# Designing a nanobody against a Desulfovibrio protein

The target is a putative DNA-binding protein from Desulfovibrio sp. DV, or possibly one domain of it.

Target sequence: MPSPMETVTIPDRLHFPGLLVVRMEDASMEPVIRRHAFVGIDRRRTTLASGELYALDIVPEGLVLIRVMVDTENRRYVLQSENGQPPRHYPFAAPGLTSLGRVVWVIQEL

The site is a patch of strands and adjoining loops that mixes hydrophobic and charged side chains. The binder is a nanobody, which approaches it mainly through three loops, CDR1, CDR2 and CDR3.

Starting nanobody: QVQLVESGGGLVQAGGSLRLSCAASGLTLRDNTTGWFRQAPGKEREFVAAIGLGGDPVYADSVKGRFTISRDNSKNTQYLQMNSLKPEDTAVYYCAARDYSGGPNGFPYRYWGQGTQVTVSS

Predicted structure:
């Protein structure tokens, strides 16, 4: 069953053309992004820079918010959760990973 | 309101072919990750194939080389061409899609069709 749509009012300075706002549905990025946080994604910034947080479409999994390390020596992405889970590896050549954009802000309760 | 409607299932002899269709309304397939899952009796639902936002198809190992997923954006319909069918492919096949608008992070698919039965006899 789909969750009801939620809206959030944000300061004008956090809004820009290409903003995508999603709600964090799991704890995989805690404490950096807490469950139920609102997460701002800049869809204009899709190029994966090592060490930054991104929204990724990963088939078949779906939308994933995660830290990306670019490992050029081994020709792979290393996807790092913040909750102590082991990192996941994605070869550059593997299909099914698409960058939706960079995480640029988080609004959350502590 | 998102609606996914599967068709094309049926009974087929081993080695035969079927083509499944999934017509979508309320979302645009081109802008979303969409695909196919299946569930055999007494088993968990499993991934079959999907087309991600990058447009590349991804297949489960068990169907790679035999099944082809495709999409007709003008009809907002996706297809699963199933060739060289085996009795092990017998299952209810589901069309599924994600919803990005305000939707949950990290969950696979929010919208599901009712399923279509595929039965492959020996």
């Amino acid at each position: 069953m789909p969750s009801p749509m939620e809206t959030v009012t944000i300061p004008d300075r956090l809004h820009f053309p290409g903003l995508l706002v999603v709600r964090m549905e799991d704890a995989s990025m805690e404490p950096v992004i807490r469950r139920h946080a609102f997460v701002g994604i800049d869809r204009r910034r899709t190029t994966l820079a090592s060490g930054e947080l991104y929204a990724l479409d990963i088939v078949p999994e779906g939308l994933v918010l995660i830290r990306v390390m670019v490992d050029t020596e081994n020709r792979r992405y290393v996807l790092q959760s913040e909750n102590g889970q082991p990192p996941r590896h994605y070869p550059f050549a593997a299909p099914g990973l698409t960058s939706l954009g960079r995480v640029v802000w988080v609004i959350q309760e502590l | 309101q998102v609606q996914l409607v599967e068709s094309g299932g049926g009974l087929v002899q081993a080695g035969g072919s079927l083509r499944l269709s999934c017509a979508a309304s309320g979302l645009t397939l081109r802008d979303n990750t969409t695909g196919w899952f299946r569930q055999a009796p007494g088993k968990e639902r499993e991934f079959v194939a999907a087309i991600g936002l990058g447009g590349d198809p991804v297949y489960a190992d068990s169907v790679k080389g035999r099944f082809t997923i495709s999409r007709d954006n003008s009809k907002n319909t996706q297809y699963l061409q199933m060739n060289s069918l085996k009795p092990e492919d017998t299952a209810v096949y589901y069309c599924a899609a994600r919803d990005y608008s305000g939707g949950p992070n990290g969950f696979p698919y929010r919208y599901w069709g009712q399923g279509t039965q595929v039965t492959v006899s020996s």

Every structure and binding effect here is inferred by computation, and none is observed experimentally. Residues are numbered sequentially along each chain, without an antibody numbering scheme. Each candidate makes one replacement in the template, the best design so far, and is compared with it.

## CDR3 and position 52 of CDR2

Problem: Binder Asn105, in CDR3, grazes target Arg23 and Glu25. Is Asn105 to Trp predicted to help or hurt?

Solution: Neither, and the template stays. Trp105 rests against target Val22 and Arg23, but the added packing may only just repay the loss of a polar side chain at a fairly exposed spot.

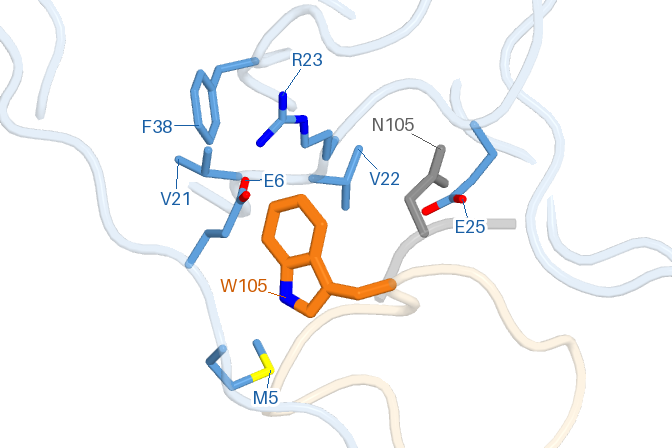
Asn105 to Trp near target Val22, Arg23 and Glu25, with the old side chain gray, the new one orange and target residues blue. Each close-up shows one of several predicted models, with close polar atoms joined by dashes; the discussion ignores those that don't recur across predictions.

Problem: Binder Gly52, in CDR2, makes faint contact with target Asp57 and Val59. Tell me whether Gly52 to Trp makes predicted binding better or worse.

Solution: Far worse. The candidate has no reliable pose and is dropped. An indole ring probably needs much more room than this position offers.

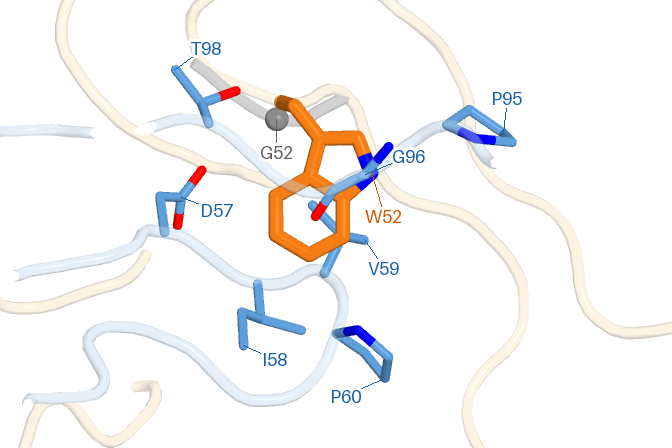
Gly52 to Trp, laid onto the template's pose near target Asp57, Val59 and Thr98.

Problem: Binder Gly103, in CDR3, brushes target Val22 and Arg23. Would Gly103 to Arg change predicted binding?

Solution: No, essentially not, so the template stands. Arg103 lies against target Met5 but forms no salt bridge, which suggests that its charge has little to do here.

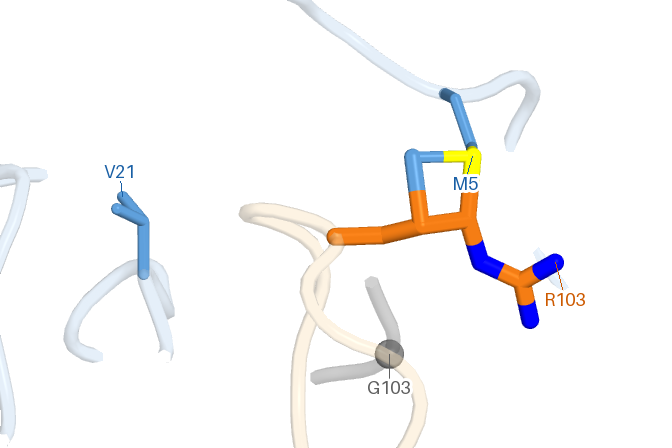
Gly103 to Arg, with target Met5 and Val21.

Problem: Binder Tyr100, in CDR3, hydrogen-bonds to target Asp57 and packs against Leu100. Is Tyr100 to Arg expected to help or hurt?

Solution: Neither, and the template keeps its tyrosine. Arg100 gives up those contacts and sits near the like charge of target Arg43. Meanwhile, binder Pro104 gains packing with target Met24, Leu63 and Leu65, which may offset the cost.

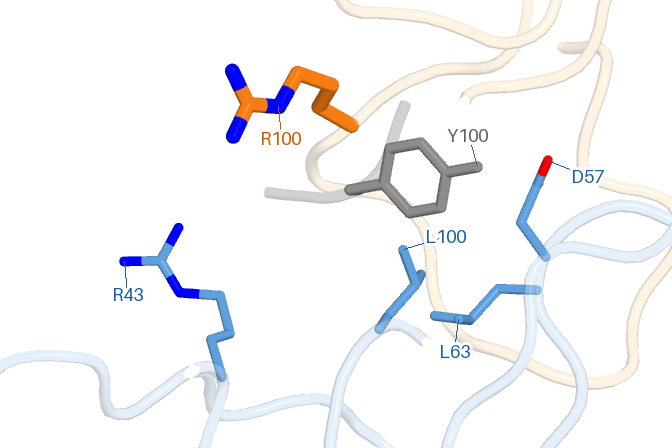
Tyr100 to Arg among target Arg43, Asp57, Leu63 and Leu100.

Problem: Return to binder Asn105 and its slight contact with target Arg23 and Glu25. Tell me whether Asn105 to Leu leaves modelled binding better or worse.

Solution: Neither; it looks about equal, and the template is unchanged. Leu105 meets target Met5, Glu6 and Arg23. As with tryptophan, extra hydrophobic surface seems to earn little at this position.

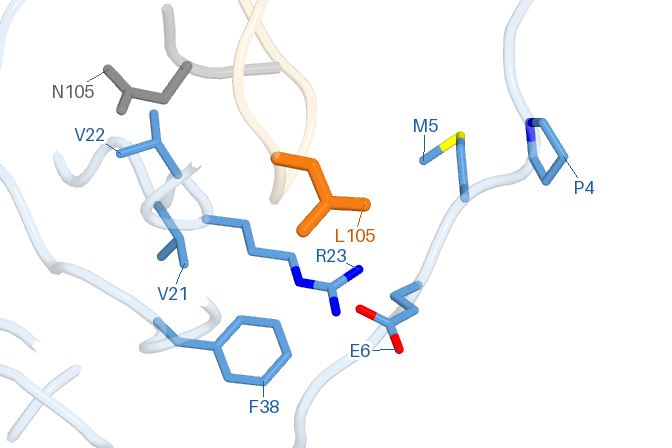
Asn105 to Leu beside target Met5, Glu6 and Arg23.

## CDR2 beside target Val59 and Thr98

Problem: Binder Ala50, at the start of CDR2, only just reaches target Val59. Would Ala50 to Pro alter predicted binding?

Solution: Yes, it is predicted to bind more weakly and is set aside. No dependable pose emerges. Proline lacks a backbone NH and restricts the chain, so it may distort the strand leading into CDR2.

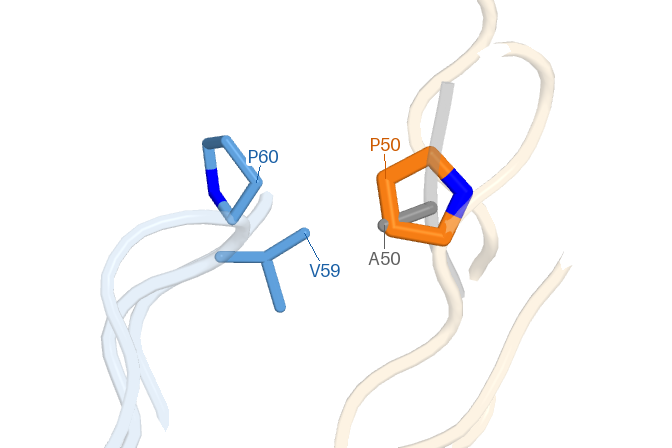
Ala50 to Pro, with target Val59 and Pro60.

Problem: The backbone of binder Gly54, in CDR2, hydrogen-bonds to target Thr98. Does Gly54 to Gln help or hurt in the model?

Solution: Neither, so Gly54 remains. Gln54 loses the bond and merely skims target Leu97 and Thr98. Binder Asp56 gains a hydrogen bond to the backbone of target Gly96, perhaps making the exchange an even one.

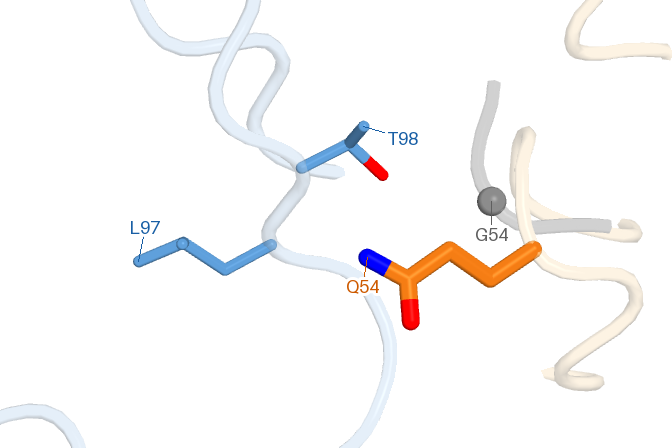
Gly54 to Gln next to target Leu97 and Thr98.

Problem: Binder Leu53, in CDR2, packs against target Asp57 and Thr98. Tell me whether Leu53 to Gln makes computed binding better or worse.

Solution: Worse, and the candidate is discarded. Its placement is too uncertain to read contacts from. A polar amide is probably harder to bury here than leucine's branched hydrocarbon.

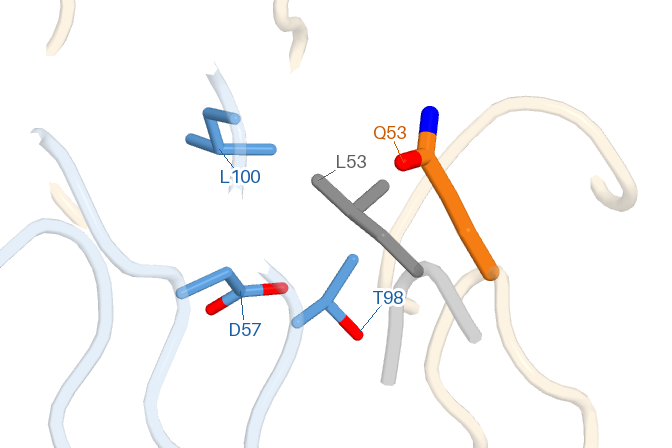
Leu53 to Gln near target Asp57, Thr98 and Leu100.

## Across the three binding loops

Problem: Binder Pro108, in CDR3, has no lasting contact with the target. Would Pro108 to Gly make a difference to predicted binding?

Solution: Yes, it is predicted to bind more strongly and becomes the template. Gly108 has no lasting contact either, but its neighbor Phe107 gains packing against target Arg23, a hydrogen bond from its backbone to Glu25, and a backbone-to-backbone bond with Leu63. Removing the rigid proline probably lets the loop settle against the target.

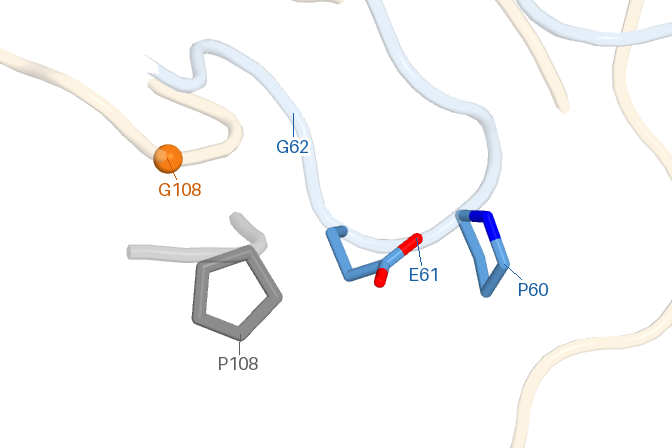
Pro108 to Gly, with target Pro60, Glu61 and Gly62.

Problem: In the new template, binder Gly52 still grazes target Asp57 and Val59. Is Gly52 to Ala predicted to help or hurt?

Solution: Neither, and glycine stays. Ala52 lightly touches target Val59, Gly96 and Thr98, while binder Leu53 loses a backbone hydrogen bond to target Asp57. There appears to be room for a methyl group, though no reward for it.

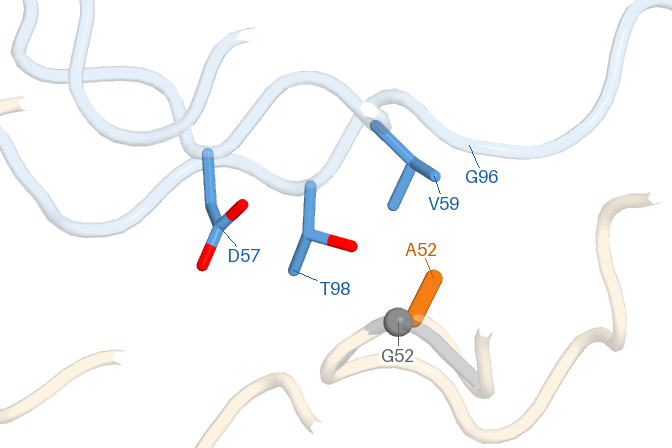
Gly52 to Ala among target Asp57, Val59, Gly96 and Thr98.

Problem: Binder Thr33, in CDR1, hydrogen-bonds to target Asp57. Tell me whether Thr33 to Tyr leaves predicted binding better or worse.

Solution: Worse, so Thr33 is retained. Tyr33 leans on target Asp57 without the hydrogen bond. Binder Pro104 also loses its packing with target Glu6, as does Phe107 with target Arg23. The long side chain probably carries its hydroxyl past the carboxylate and nudges the binder out of place.

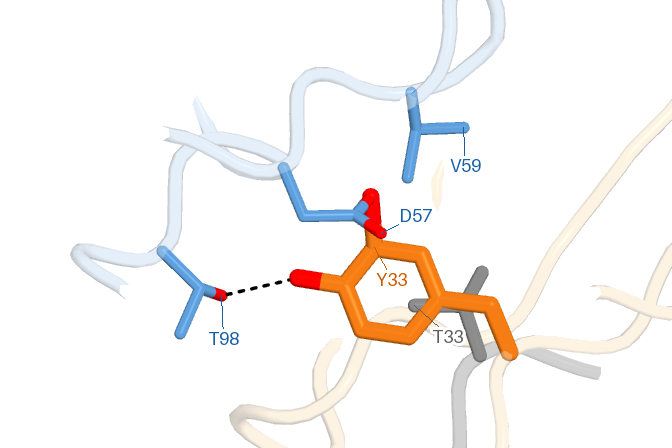
Thr33 to Tyr beside target Asp57, Val59 and Thr98.

Problem: Binder Phe107, in CDR3, packs against target Val22, Arg23, Met24, Glu25, Leu63 and Leu65, and its backbone bonds to Glu25 and Leu63. Would Phe107 to Lys change modelled binding?

Solution: Yes, it is predicted to bind more weakly and is not kept. Lys107 trades those contacts for a salt bridge with target Asp26. Binder Asp56 gains packing with target Pro95, while Pro104 loses it with target Glu6. The ion pair seems a poor substitute for covering a largely hydrophobic patch.

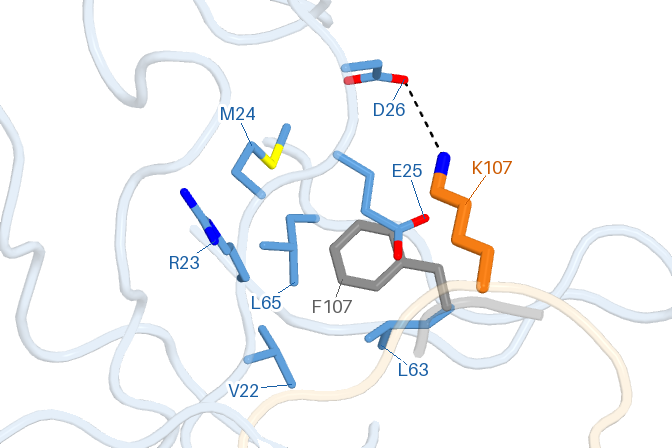
Phe107 to Lys near target Val22, Met24, Asp26, Leu63 and Leu65.

Problem: Binder Val58, in CDR2, packs against target Val59 and Pro95. Is Val58 to Leu expected to help or hurt?

Solution: It is expected to hurt, and the template stands. Leu58 touches the same residues, and binder Tyr100 gains a backbone hydrogen bond to target Arg43. However, binder Gly54 loses its bond to target Thr98, and Phe107 its packing with target Val22. The longer side chain may shift the binder enough to loosen contacts elsewhere.

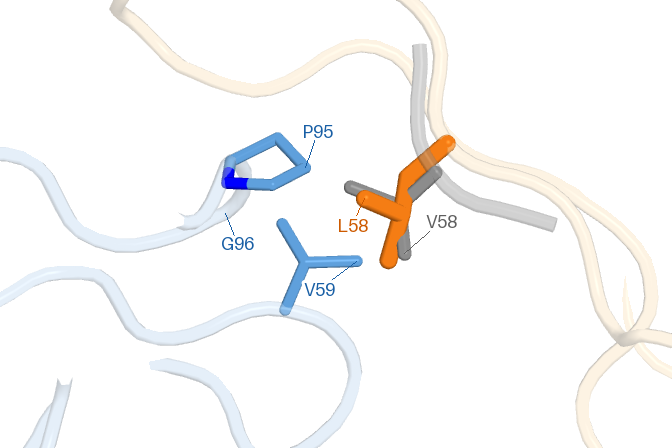
Val58 to Leu, with target Val59, Pro95 and Gly96.

Problem: Binder Gly52 lies in faint contact with target Asp57 and Val59. Tell me whether Gly52 to Trp makes predicted binding better or worse now that the template carries Gly108.

Solution: Far worse again, with no trustworthy pose, and the candidate is dropped. Since alanine is tolerated, size is the likeliest obstacle.

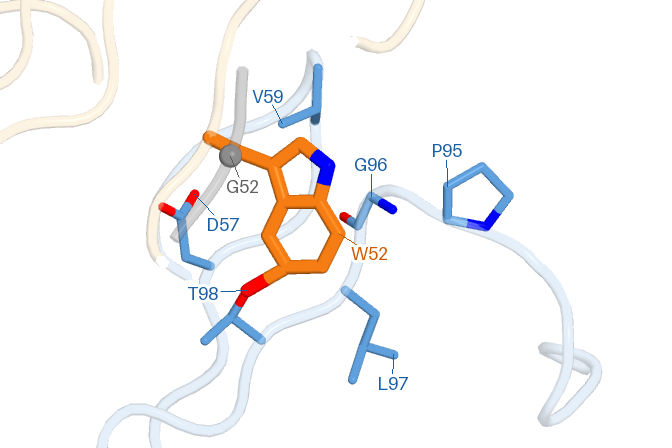
Gly52 to Trp near target Asp57, Val59, Pro95 and Thr98.

## CDR3 against the target's strands

Problem: Binder Phe107 covers the patch formed by target Val22 through Glu25, Leu63 and Leu65. Would Phe107 to Leu affect predicted binding?

Solution: No, hardly at all, and Phe107 stays. Leu107 keeps the backbone bonds and the packing with target Val22, Glu25, Leu63 and Leu65, though not with Arg23 or Met24. Binder Tyr100 gains a backbone bond to target Arg43, and Pro104 loses its packing with target Glu6. Hydrophobic bulk appears to matter more than an aromatic ring.

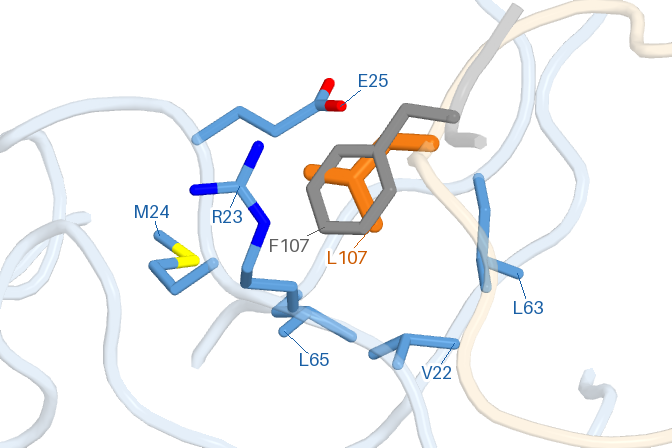
Phe107 to Leu among target Val22, Glu25, Leu63 and Leu65.

Problem: Binder Pro104, in CDR3, packs against target Glu6 and Phe38. Is Pro104 to Ile predicted to help or hurt?

Solution: It is predicted to help, and this candidate becomes the template. Ile104 keeps those contacts and adds target Val21 and Arg23. Binder Tyr100 and Asn105 now pack against target Leu20, and Asn105 pairs backbone to backbone with target Val21.

There are losses too: binder Leu53 gives up its backbone bond to target Asp57 and its packing with target Leu100, and Phe107 leaves target Arg23. Isoleucine probably outweighs these by filling the surface better and favoring an extended backbone that can lie along the target's strand.

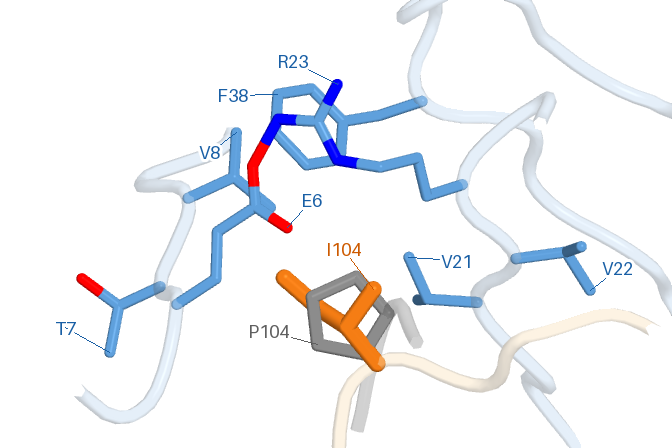
Pro104 to Ile beside target Glu6, Val21, Arg23 and Phe38.

Problem: Binder Phe107 now packs against target Val22, Met24, Glu25, Leu63 and Leu65, with its backbone bonds intact. Tell me whether Phe107 to Ser leaves predicted binding better or worse.

Solution: Far worse, so the template is kept. Ser107 holds no steady contact, and the binder shifts. Binder Leu53 regains target Asp57 and Leu100 but loses Thr98, Ile104 picks up target Val22, and Tyr100 loses its hydrogen bond and packing with target Asp57. Serine is probably too small and polar to anchor the loop.

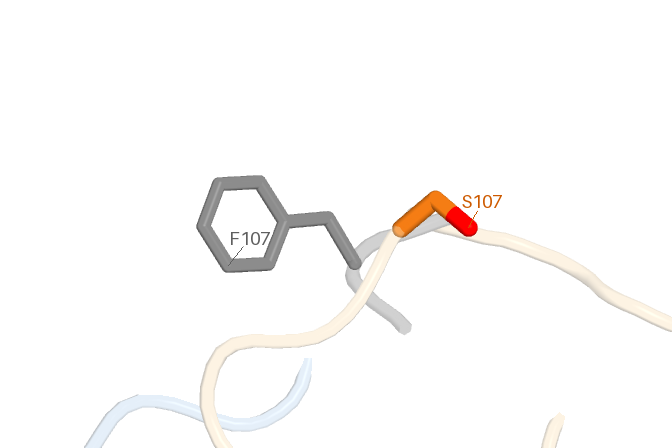
Phe107 to Ser, with the template laid onto the new pose and no target residue close enough to draw.

## What the target wants

The best design carries Pro108 to Gly and Pro104 to Ile. It is predicted to bind far better than the starting nanobody, although confidence in its modelled interface is only moderate.

Final nanobody: QVQLVESGGGLVQAGGSLRLSCAASGLTLRDNTTGWFRQAPGKEREFVAAIGLGGDPVYADSVKGRFTISRDNSKNTQYLQMNSLKPEDTAVYYCAARDYSGGINGFGYRYWGQGTQVTVSS

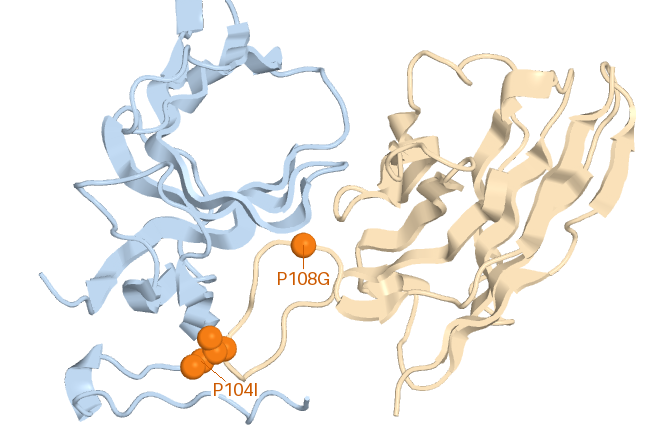
The final complex, with the target pale blue, the binder pale orange and the side chains that differ from the start as orange spheres.

The predictions favor a CDR3 that lies closely along the target's strands. Binder position 107 needs a sizable hydrophobic side chain, Phe or Leu, over target Val22, Leu63 and Leu65. Ile is favored at 104, against target Val21 and Phe38, and Gly at 108 appears to free the loop. Binder Asn105 pairs its backbone with target Val21 and Arg23, while Tyr100 bonds to target Asp57 and packs against nearby leucines. Larger side chains at 103 or 105, or Arg at 100, bring no predicted gain in the starting design.

Around target Asp57, Val59 and Thr98, the predictions favor a snug fit: the short hydrogen-bonding Thr at binder position 33, Ala at 50, Gly or Ala at 52, hydrophobic Leu at 53 and compact Val at 58. Binder Phe47 and Tyr109, both untested, complete the contact at target Pro60.

The predictions argue against added bulk at binder positions 33 and 58, a large ring at 52, proline at 50, and polar or charged side chains in place of the hydrophobic ones at 53 and 107.